# A minibinder for a bacterial nucleotidyltransferase, mutation by mutation

Our target is a bacterial protein of the nucleotidyltransferase family. The site we are looking at is a beta strand, together with the loops and helices around it.

Here is the target's sequence: MDLNLDPNFKDFIRLLNSAGVRYLLVGGYAVGHYGYERYTADIDFWIGMDRASAEGVSKTLIEFGFDPDEVRPEQFMAPGSLHMFGRAPIRIDLLTSPSGVDFEECYARRVMTLFEDVLVPVISLADLRVNKSHSGRDKDLIDLKHLPDA

And here is our starting minibinder, 65 residues long: MLNLEEKAYKLYIGFKRELAKKGLTMDDLDFYMFTVREDSDIAYAYYAYDGKWFRYETNLNDVHV

A model of the two together, with the target as the first chain:
Amino acid sequence: MDLNLDPNFKDFIRLLNSAGVRYLLVGGYAVGHYGYERYTADIDFWIGMDRASAEGVSKTLIEFGFDPDEVRPEQFMAPGSLHMFGRAPIRIDLLTSPSGVDFEECYARRVMTLFEDVLVPVISLADLRVNKSHSGRDKDLIDLKHLPDA
Amino acid sequence: MLNLEEKAYKLYIGFKRELAKKGLTMDDLDFYMFTVREDSDIAYAYYAYDGKWFRYETNLNDVHV
Repeated sequence: MDLNLDPNFKDFIRLLNSAGVRYLLVGGYAVGHYGYERYTADIDFWIGMDRASAEGVSKTLIEFGFDPDEVRPEQFMAPGSLHMFGRAPIRIDLLTSPSGVDFEECYARRVMTLFEDVLVPVISLADLRVNKSHSGRDKDLIDLKHLPDA
Repeated sequence: MLNLEEKAYKLYIGFKRELAKKGLTMDDLDFYMFTVREDSDIAYAYYAYDGKWFRYETNLNDVHV
């Protein structure tokens, strides 16, 4: 298992799974999963915009301690959104529209990874490479150089 | 046009300034959540302090870094 999960990240993942959220681990932790380990301060989840997933995200955040009025499901159904939340030193990012990729297609190709007793759906290597190439930022191009060929 | 990471950074700066007006820092908070969107320059930070929840909303064009 390549994931080095803080216990608080594991707890959040357990809540997402129990709430039935469709999601993919992306970003720095996914890059690390495929063999390029580098420091990342946060964990990034690409969440499905279907109502069931949005309701599950809302439920997860309420169980995490957020006021229900501030984490209504509709917030998580909007494309092009980034929600960054935490309590130092913990930071979790929820995003809806990473560049160049389609959620339903990538979700169908998800790589299920078991870390101890926590199942984590990870974006496939091929889809991660597509996302990084479309993002085109310096950090994404560096990640792309270090990722293996899909 | 600002990407989501640039928007989040501007929001963070504006939020820190708002907290400073109240005599607070990020370390004083129980929780926070930033929300930014590609299609809007309106952004907000939702935060908890002293058992209560508060909201900071700003137009990112008004935040100077």

Every structure and outcome you will meet is computed, and none is measured in an experiment.

In the starting complex, the binder's first strand lies alongside the target's. Binder residues Y32, F34, V36 and E38 form backbone hydrogen bonds with target residues G86, M84, L82 and G80, respectively. The binder's F31, M33 and W53 meet a largely hydrophobic target patch around F64, F66 and F85, while its first helix brings in L4 and E5. Each design is built from the best design so far and compared with it.

## 1. T to S at position 35

Assuming the binder acquires T to S at position 35, the complex is predicted to be about as stable as before. On the first strand, threonine both touches the target's H83 and hydrogen-bonds to it. Serine, a methyl group smaller, keeps only the bond, and the binder's M33 now touches H83, which may compensate. We keep threonine.

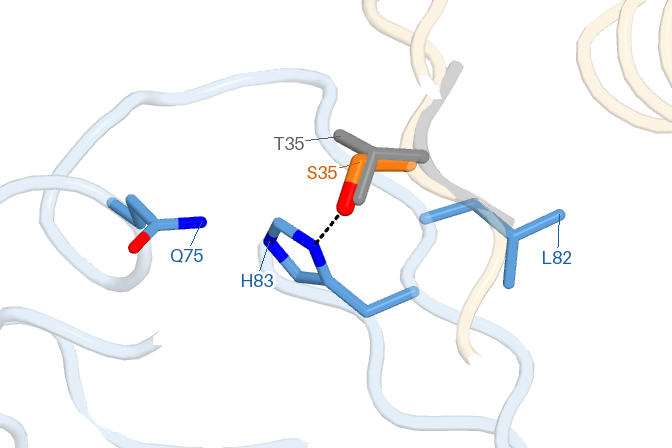
T to S at position 35, with the old side chain in gray, the new one in orange, and target residues Q75, L82 and H83 in blue. Throughout, dashed lines are the polar contacts of just the one model drawn; the text counts only contacts that most of the models share.

## 2. L to T at position 4

What L to T at position 4 produces, in the prediction, is essentially unaltered binding. This first-helix residue rests against the target's L82 either way, so a smaller, more polar side chain seems sufficient. We stay with the starting design.

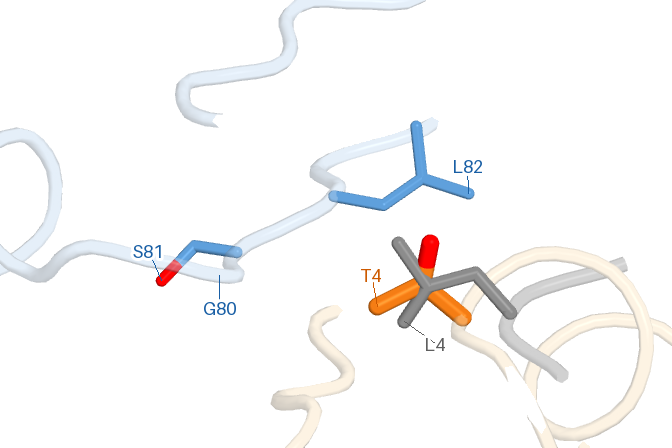
L to T at position 4, beside target residues G80, S81 and L82.

## 3. V to W at position 36

Basically, V to W at position 36 pushes predicted binding far downward. Valine sits in the paired strand, meeting the target's L82 through both backbone and side chain. With tryptophan, the binder cannot be placed reliably, so we have no new contacts to read. Perhaps the large ring does not fit. Valine stays.

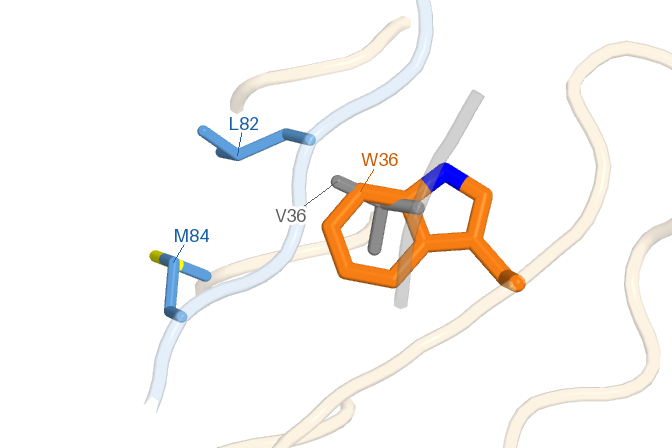
V to W at position 36, with target residues L82 and M84.

## 4. E to N at position 38

Under E to N at position 38, computed affinity holds steady. In the loop after the first strand, both residues touch the target's G80 and form a backbone hydrogen bond with it. Such a bond needs no side-chain charge, which probably explains the tolerance. We leave the mutation behind.

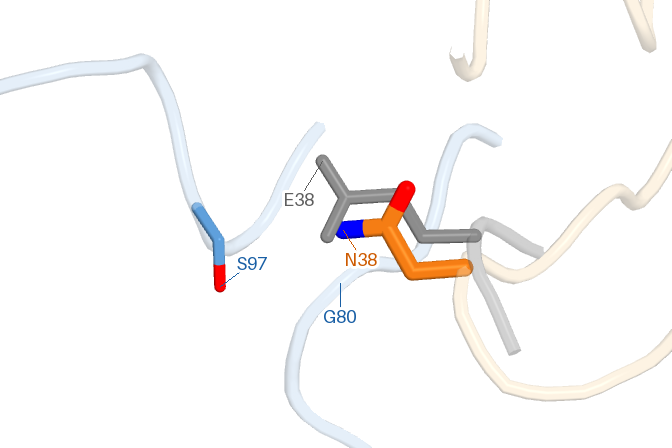
E to N at position 38, with target residues G80 and S97.

## 5. Y to F at position 46

With Y to F at position 46, modelled binding comes out about equal to the best design so far. This second-strand ring lies against the target's E70 with or without its hydroxyl. The binder's R55 gains a salt bridge to E70, with no evident benefit, so the starting design stands.

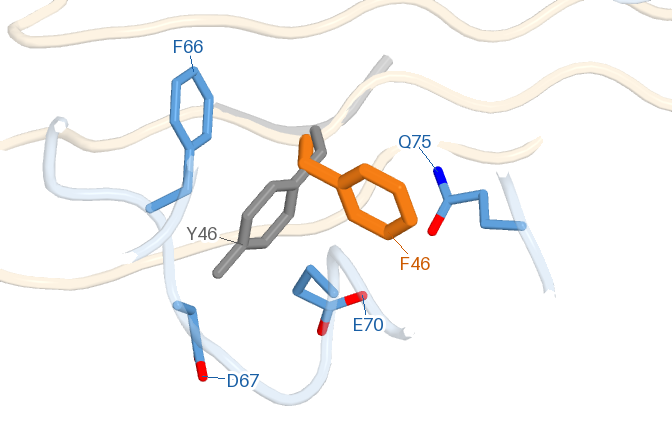
Y to F at position 46, among target residues F66, D67, E70 and Q75.

## 6. F to I at position 31, Y to W at position 32

Assuming the binder acquires F to I at position 31 and Y to W at position 32, the complex is expected to be far more stable. Both sit on the first strand. Where phenylalanine touches only the target's F64, isoleucine also reaches G65, F66 and R87. Tryptophan keeps tyrosine's contacts with the target's F85 and G86, backbone bond included, and adds M84 and R91.

Plausibly the branched chain fits the patch better while the larger ring covers more surface, though we cannot divide the credit. We carry both mutations forward.

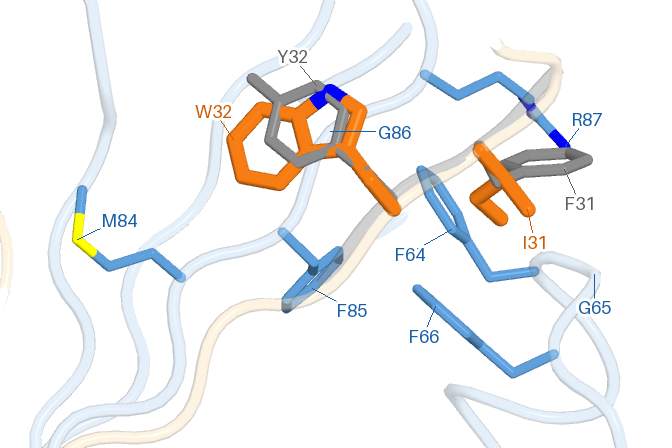
F to I at position 31 and Y to W at position 32, with target residues F64 to F66 and M84 to R87.

## 7. M to Y at position 33, V to L at position 36

What M to Y at position 33 and V to L at position 36 produce together is weaker predicted binding. Tyrosine keeps methionine's target neighbours F66, V71 and F85, touches H83, and hydrogen-bonds to Q75 and H83. Leucine meets the target's L82 as valine does. But along the same binder strand, I31 loses the target's G65, and T35 no longer nestles against H83.

The added bulk may unsettle the strand, and either mutation could be responsible. Notice that extra hydrogen bonds need not improve a design. We keep neither mutation.

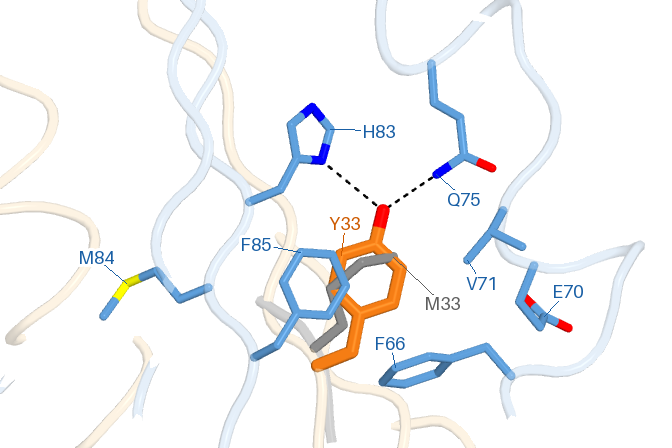
M to Y at position 33, among target residues including F66, V71, Q75, H83 and F85.

## 8. I to V at position 31

Put simply, I to V at position 31 pushes modelled binding downward. Isoleucine spans the target's F64, G65, F66 and R87, whereas valine retains just F66. Valine is also branched and hydrophobic, so the likely problem is its shorter reach. Isoleucine stays.

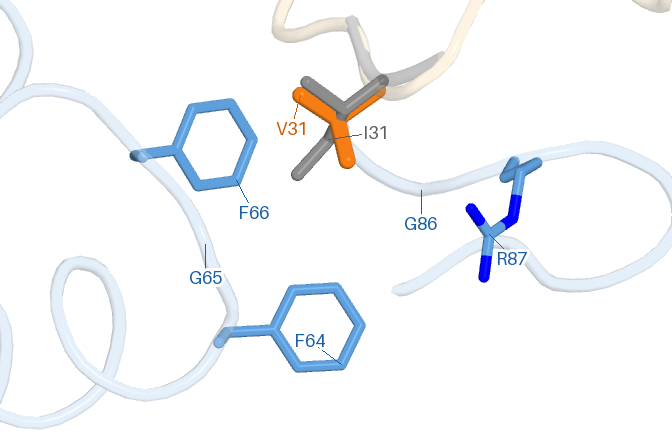
I to V at position 31, with target residues F64, G65, F66 and R87.

## 9. I to Y at position 31

Under I to Y at position 31, predicted affinity goes down sharply. Tyrosine still touches the target's F64, G65 and F66, loses R87, and hydrogen-bonds to the F64 backbone. The binder's W32 also gains a hydrogen bond to the backbone of the target's G86. These contacts hardly explain so large a drop, though a rigid ring may fit awkwardly here. We keep isoleucine.

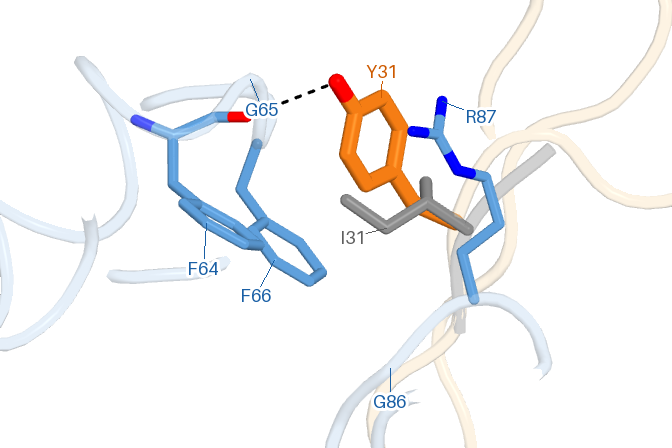
I to Y at position 31, with target residues F64 to F66, G86 and R87.

## 10. I to Q at position 31

With I to Q at position 31, computed binding comes out weaker than for the best design so far. Glutamine holds on to the target's F66 but gives up F64, G65 and R87. Its flexible chain and polar tip presumably suit this aromatic patch poorly, and we set it aside.

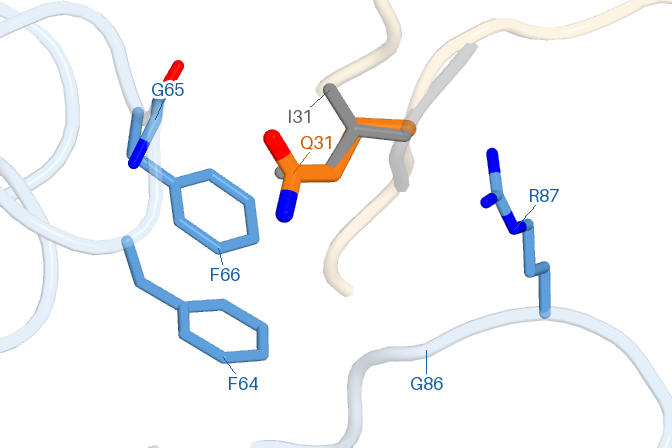
I to Q at position 31, beside target residues F64, G65, F66 and R87.

## 11. Y to E at position 12

Assuming the binder acquires Y to E at position 12, the complex is predicted to be more stable. Tyrosine, on the first helix, has no lasting contact with the target. Glutamate forms a salt bridge with the target's R91, so the gain probably comes from pairing opposite charges. This becomes the best design so far.

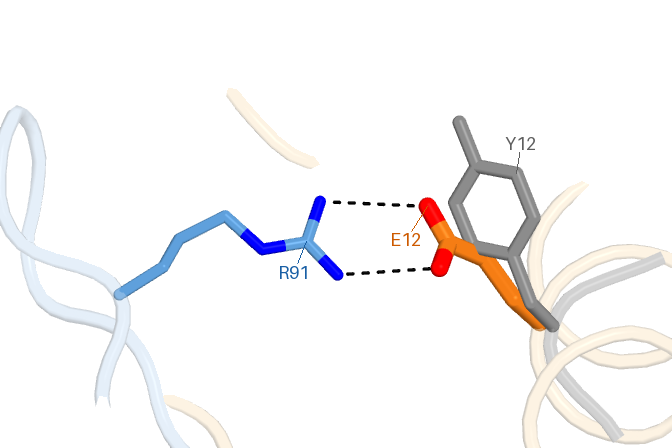
Y to E at position 12, with target residue R91.

## 12. I to S at position 31, F to D at position 34

What I to S at position 31 and F to D at position 34 produce is weaker modelled binding. Isoleucine here covers the target's F64, G65 and F66, while serine merely grazes F66, G86 and R87. Aspartate preserves phenylalanine's backbone bond and contact with the target's M84, but puts a charge beside that greasy side chain.

The binder's E5 and A8 settle against the target's R137 and M84, yet its E12 loses the bridge to R91. We cannot separate these effects, and neither mutation goes forward.

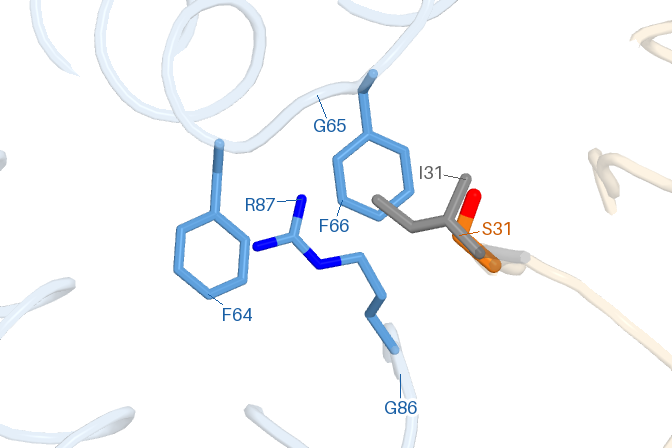
I to S at position 31, with target residues F64 to F66, G86 and R87.

## 13. L to T at position 4

Basically, L to T at position 4, now in a different background, moves predicted binding nowhere. Leucine here touches the target's G80, S81 and L82, and threonine only L82. The additional contacts appear to be worth little. Leucine remains.

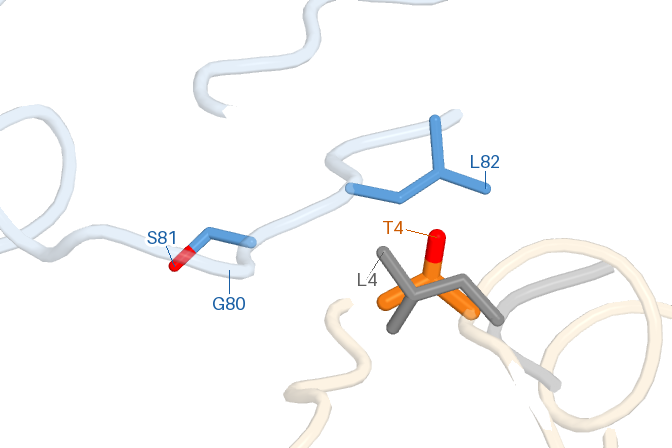
L to T at position 4, with target residues G80, S81 and L82.

## 14. Y to Q at position 44

Under Y to Q at position 44, expected affinity holds steady. In the best design so far, this second-strand tyrosine only brushes the target's Q75, and glutamine makes no persistent contact. There seems to be little to lose. We keep tyrosine.

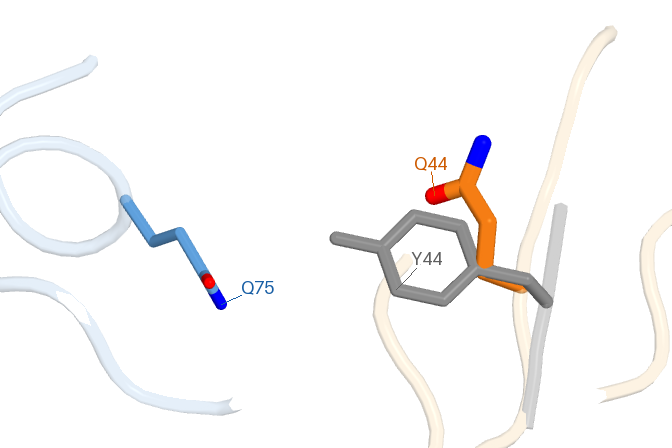
Y to Q at position 44, with target residue Q75.

## 15. L to Y at position 4, E to Y at position 12

With L to Y at position 4 and E to Y at position 12, predicted binding comes out far weaker than for the best design so far. The binder's Y4 keeps the target's L82 but loses G80 and S81, and its Y12 gives up the salt bridge to the target's R91. Design 11 suggests that losing glutamate accounts for some of the drop, and the ring at position 4 may add to it. We discard both.

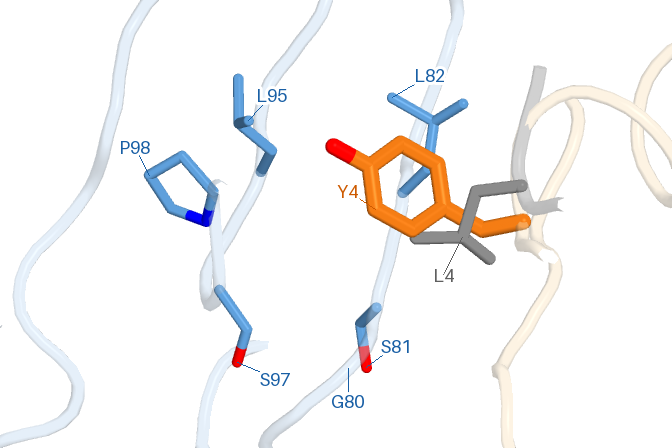
L to Y at position 4, among target residues including G80, S81 and L82.

## 16. E to Y at position 5

Assuming the binder acquires E to Y at position 5, the modelled complex is about as stable as before. This helix position gives up a salt bridge with the target's R137. In exchange, tyrosine hydrogen-bonds to the target's D44 and lies against L82, M84 and L95. It looks like an even trade, and glutamate stays.

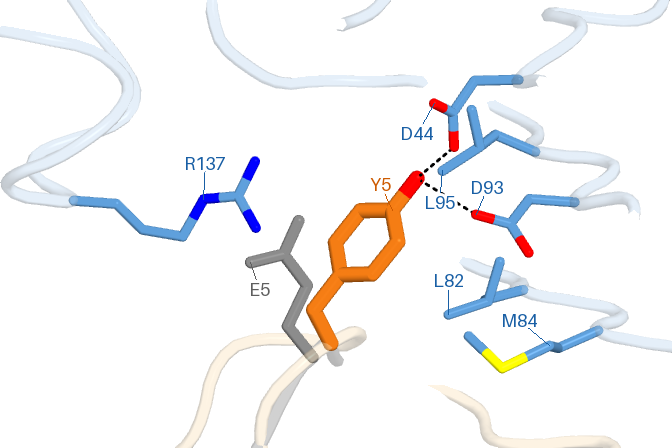
E to Y at position 5, with target residues D44, L82, M84, L95 and R137.

## 17. I to K at position 31, F to Y at position 34

What I to K at position 31 and F to Y at position 34 produce is weaker computed binding. Lysine keeps the target's G65 and F66 and reaches R87, but loses F64. Tyrosine meets the target's M84 as phenylalanine does, and the binder's E5 gains close contact with R137. A positive charge beside the target's R87 may be unfavorable, but neither mutation is tested alone. We take neither forward.

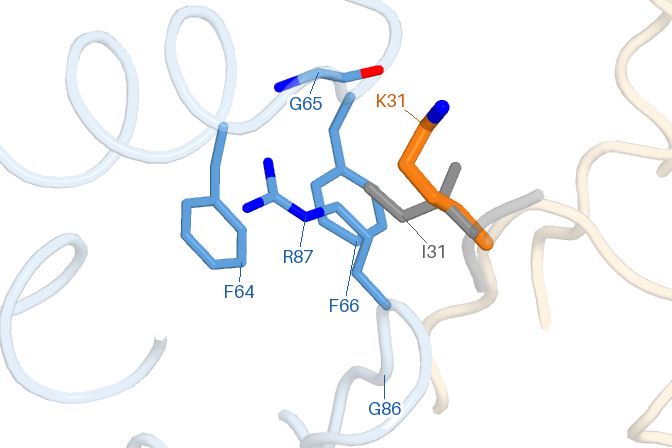
I to K at position 31, with target residues F64, G65, F66 and R87.

## 18. M to V at position 1, F to H at position 34

In short, M to V at position 1 with F to H at position 34 leaves predicted binding about where it is. The binder's first residue has no stable target contact either way. Histidine preserves the backbone bond and contact with the target's M84. The binder's A8 gains M84 while its L4 loses the target's L82, changes that may offset each other. The best design so far is unchanged.

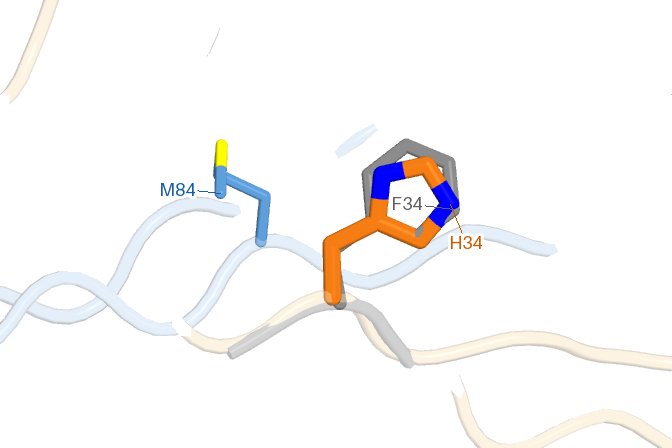
F to H at position 34, with target residue M84.

## 19. F to L at position 34

Under F to L at position 34, predicted affinity goes up. Leucine has the same backbone bond and contact with the target's M84, while the binder's E5 and A8 now rest against the target's R137 and M84. A smaller hydrophobic side chain may let the helix settle closer. However, those helix contacts also appear in design 12, so they are not a full explanation. We keep leucine.

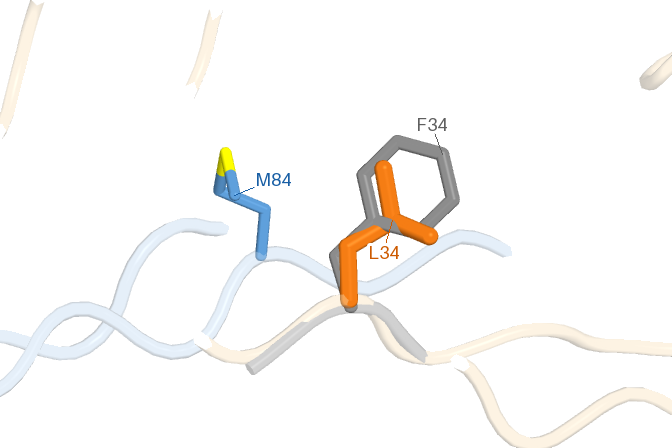
F to L at position 34, with target residue M84.

## The resulting complex

Design 19 is the best overall, and is predicted to bind far better than the start. It carries Y to E at position 12, F to I at position 31, Y to W at position 32 and F to L at position 34.

Here is its sequence: MLNLEEKAYKLEIGFKRELAKKGLTMDDLDIWMLTVREDSDIAYAYYAYDGKWFRYETNLNDVHV

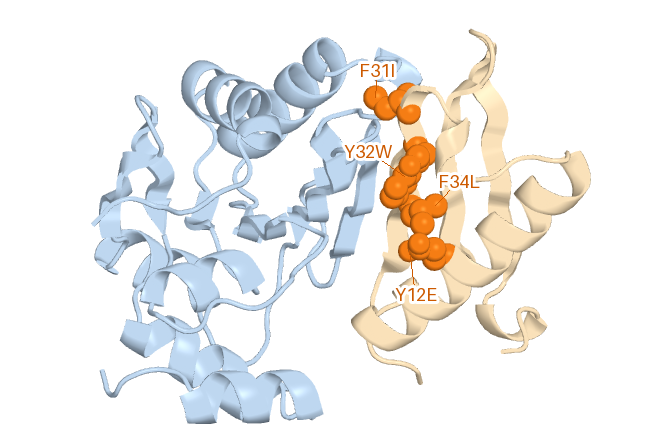
The whole final complex, with the target in pale blue, the binder in pale orange, and side chains that differ from the start as orange spheres.

## What this target wants from a binder

The predictions favor a binder strand paired with the target's backbone from G80 to G86. At binder position 31 they favor isoleucine against the target's F64 to F66, since valine, glutamine and especially tyrosine fare worse. Beside it, the favored design has a broad tryptophan at 32, though that mutation is never tested alone, and a flexible methionine at 33. It uses leucine at 34 against the target's M84, and a compact valine at 36 against L82.

On the binder's helix, the predictions favor glutamate at 12, facing the target's R91. They are more forgiving elsewhere, accepting threonine at 4, tyrosine at 5, serine at 35, asparagine at 38, glutamine at 44 and phenylalanine at 46.

So what should we avoid? The predictions argue against tryptophan at 36, against shorter, polar or aromatic replacements at 31, and against giving up the acid at 12. Tyrosine at 4 or 33, aspartate or tyrosine at 34, and leucine at 36 call for caution, although we see each only alongside another mutation.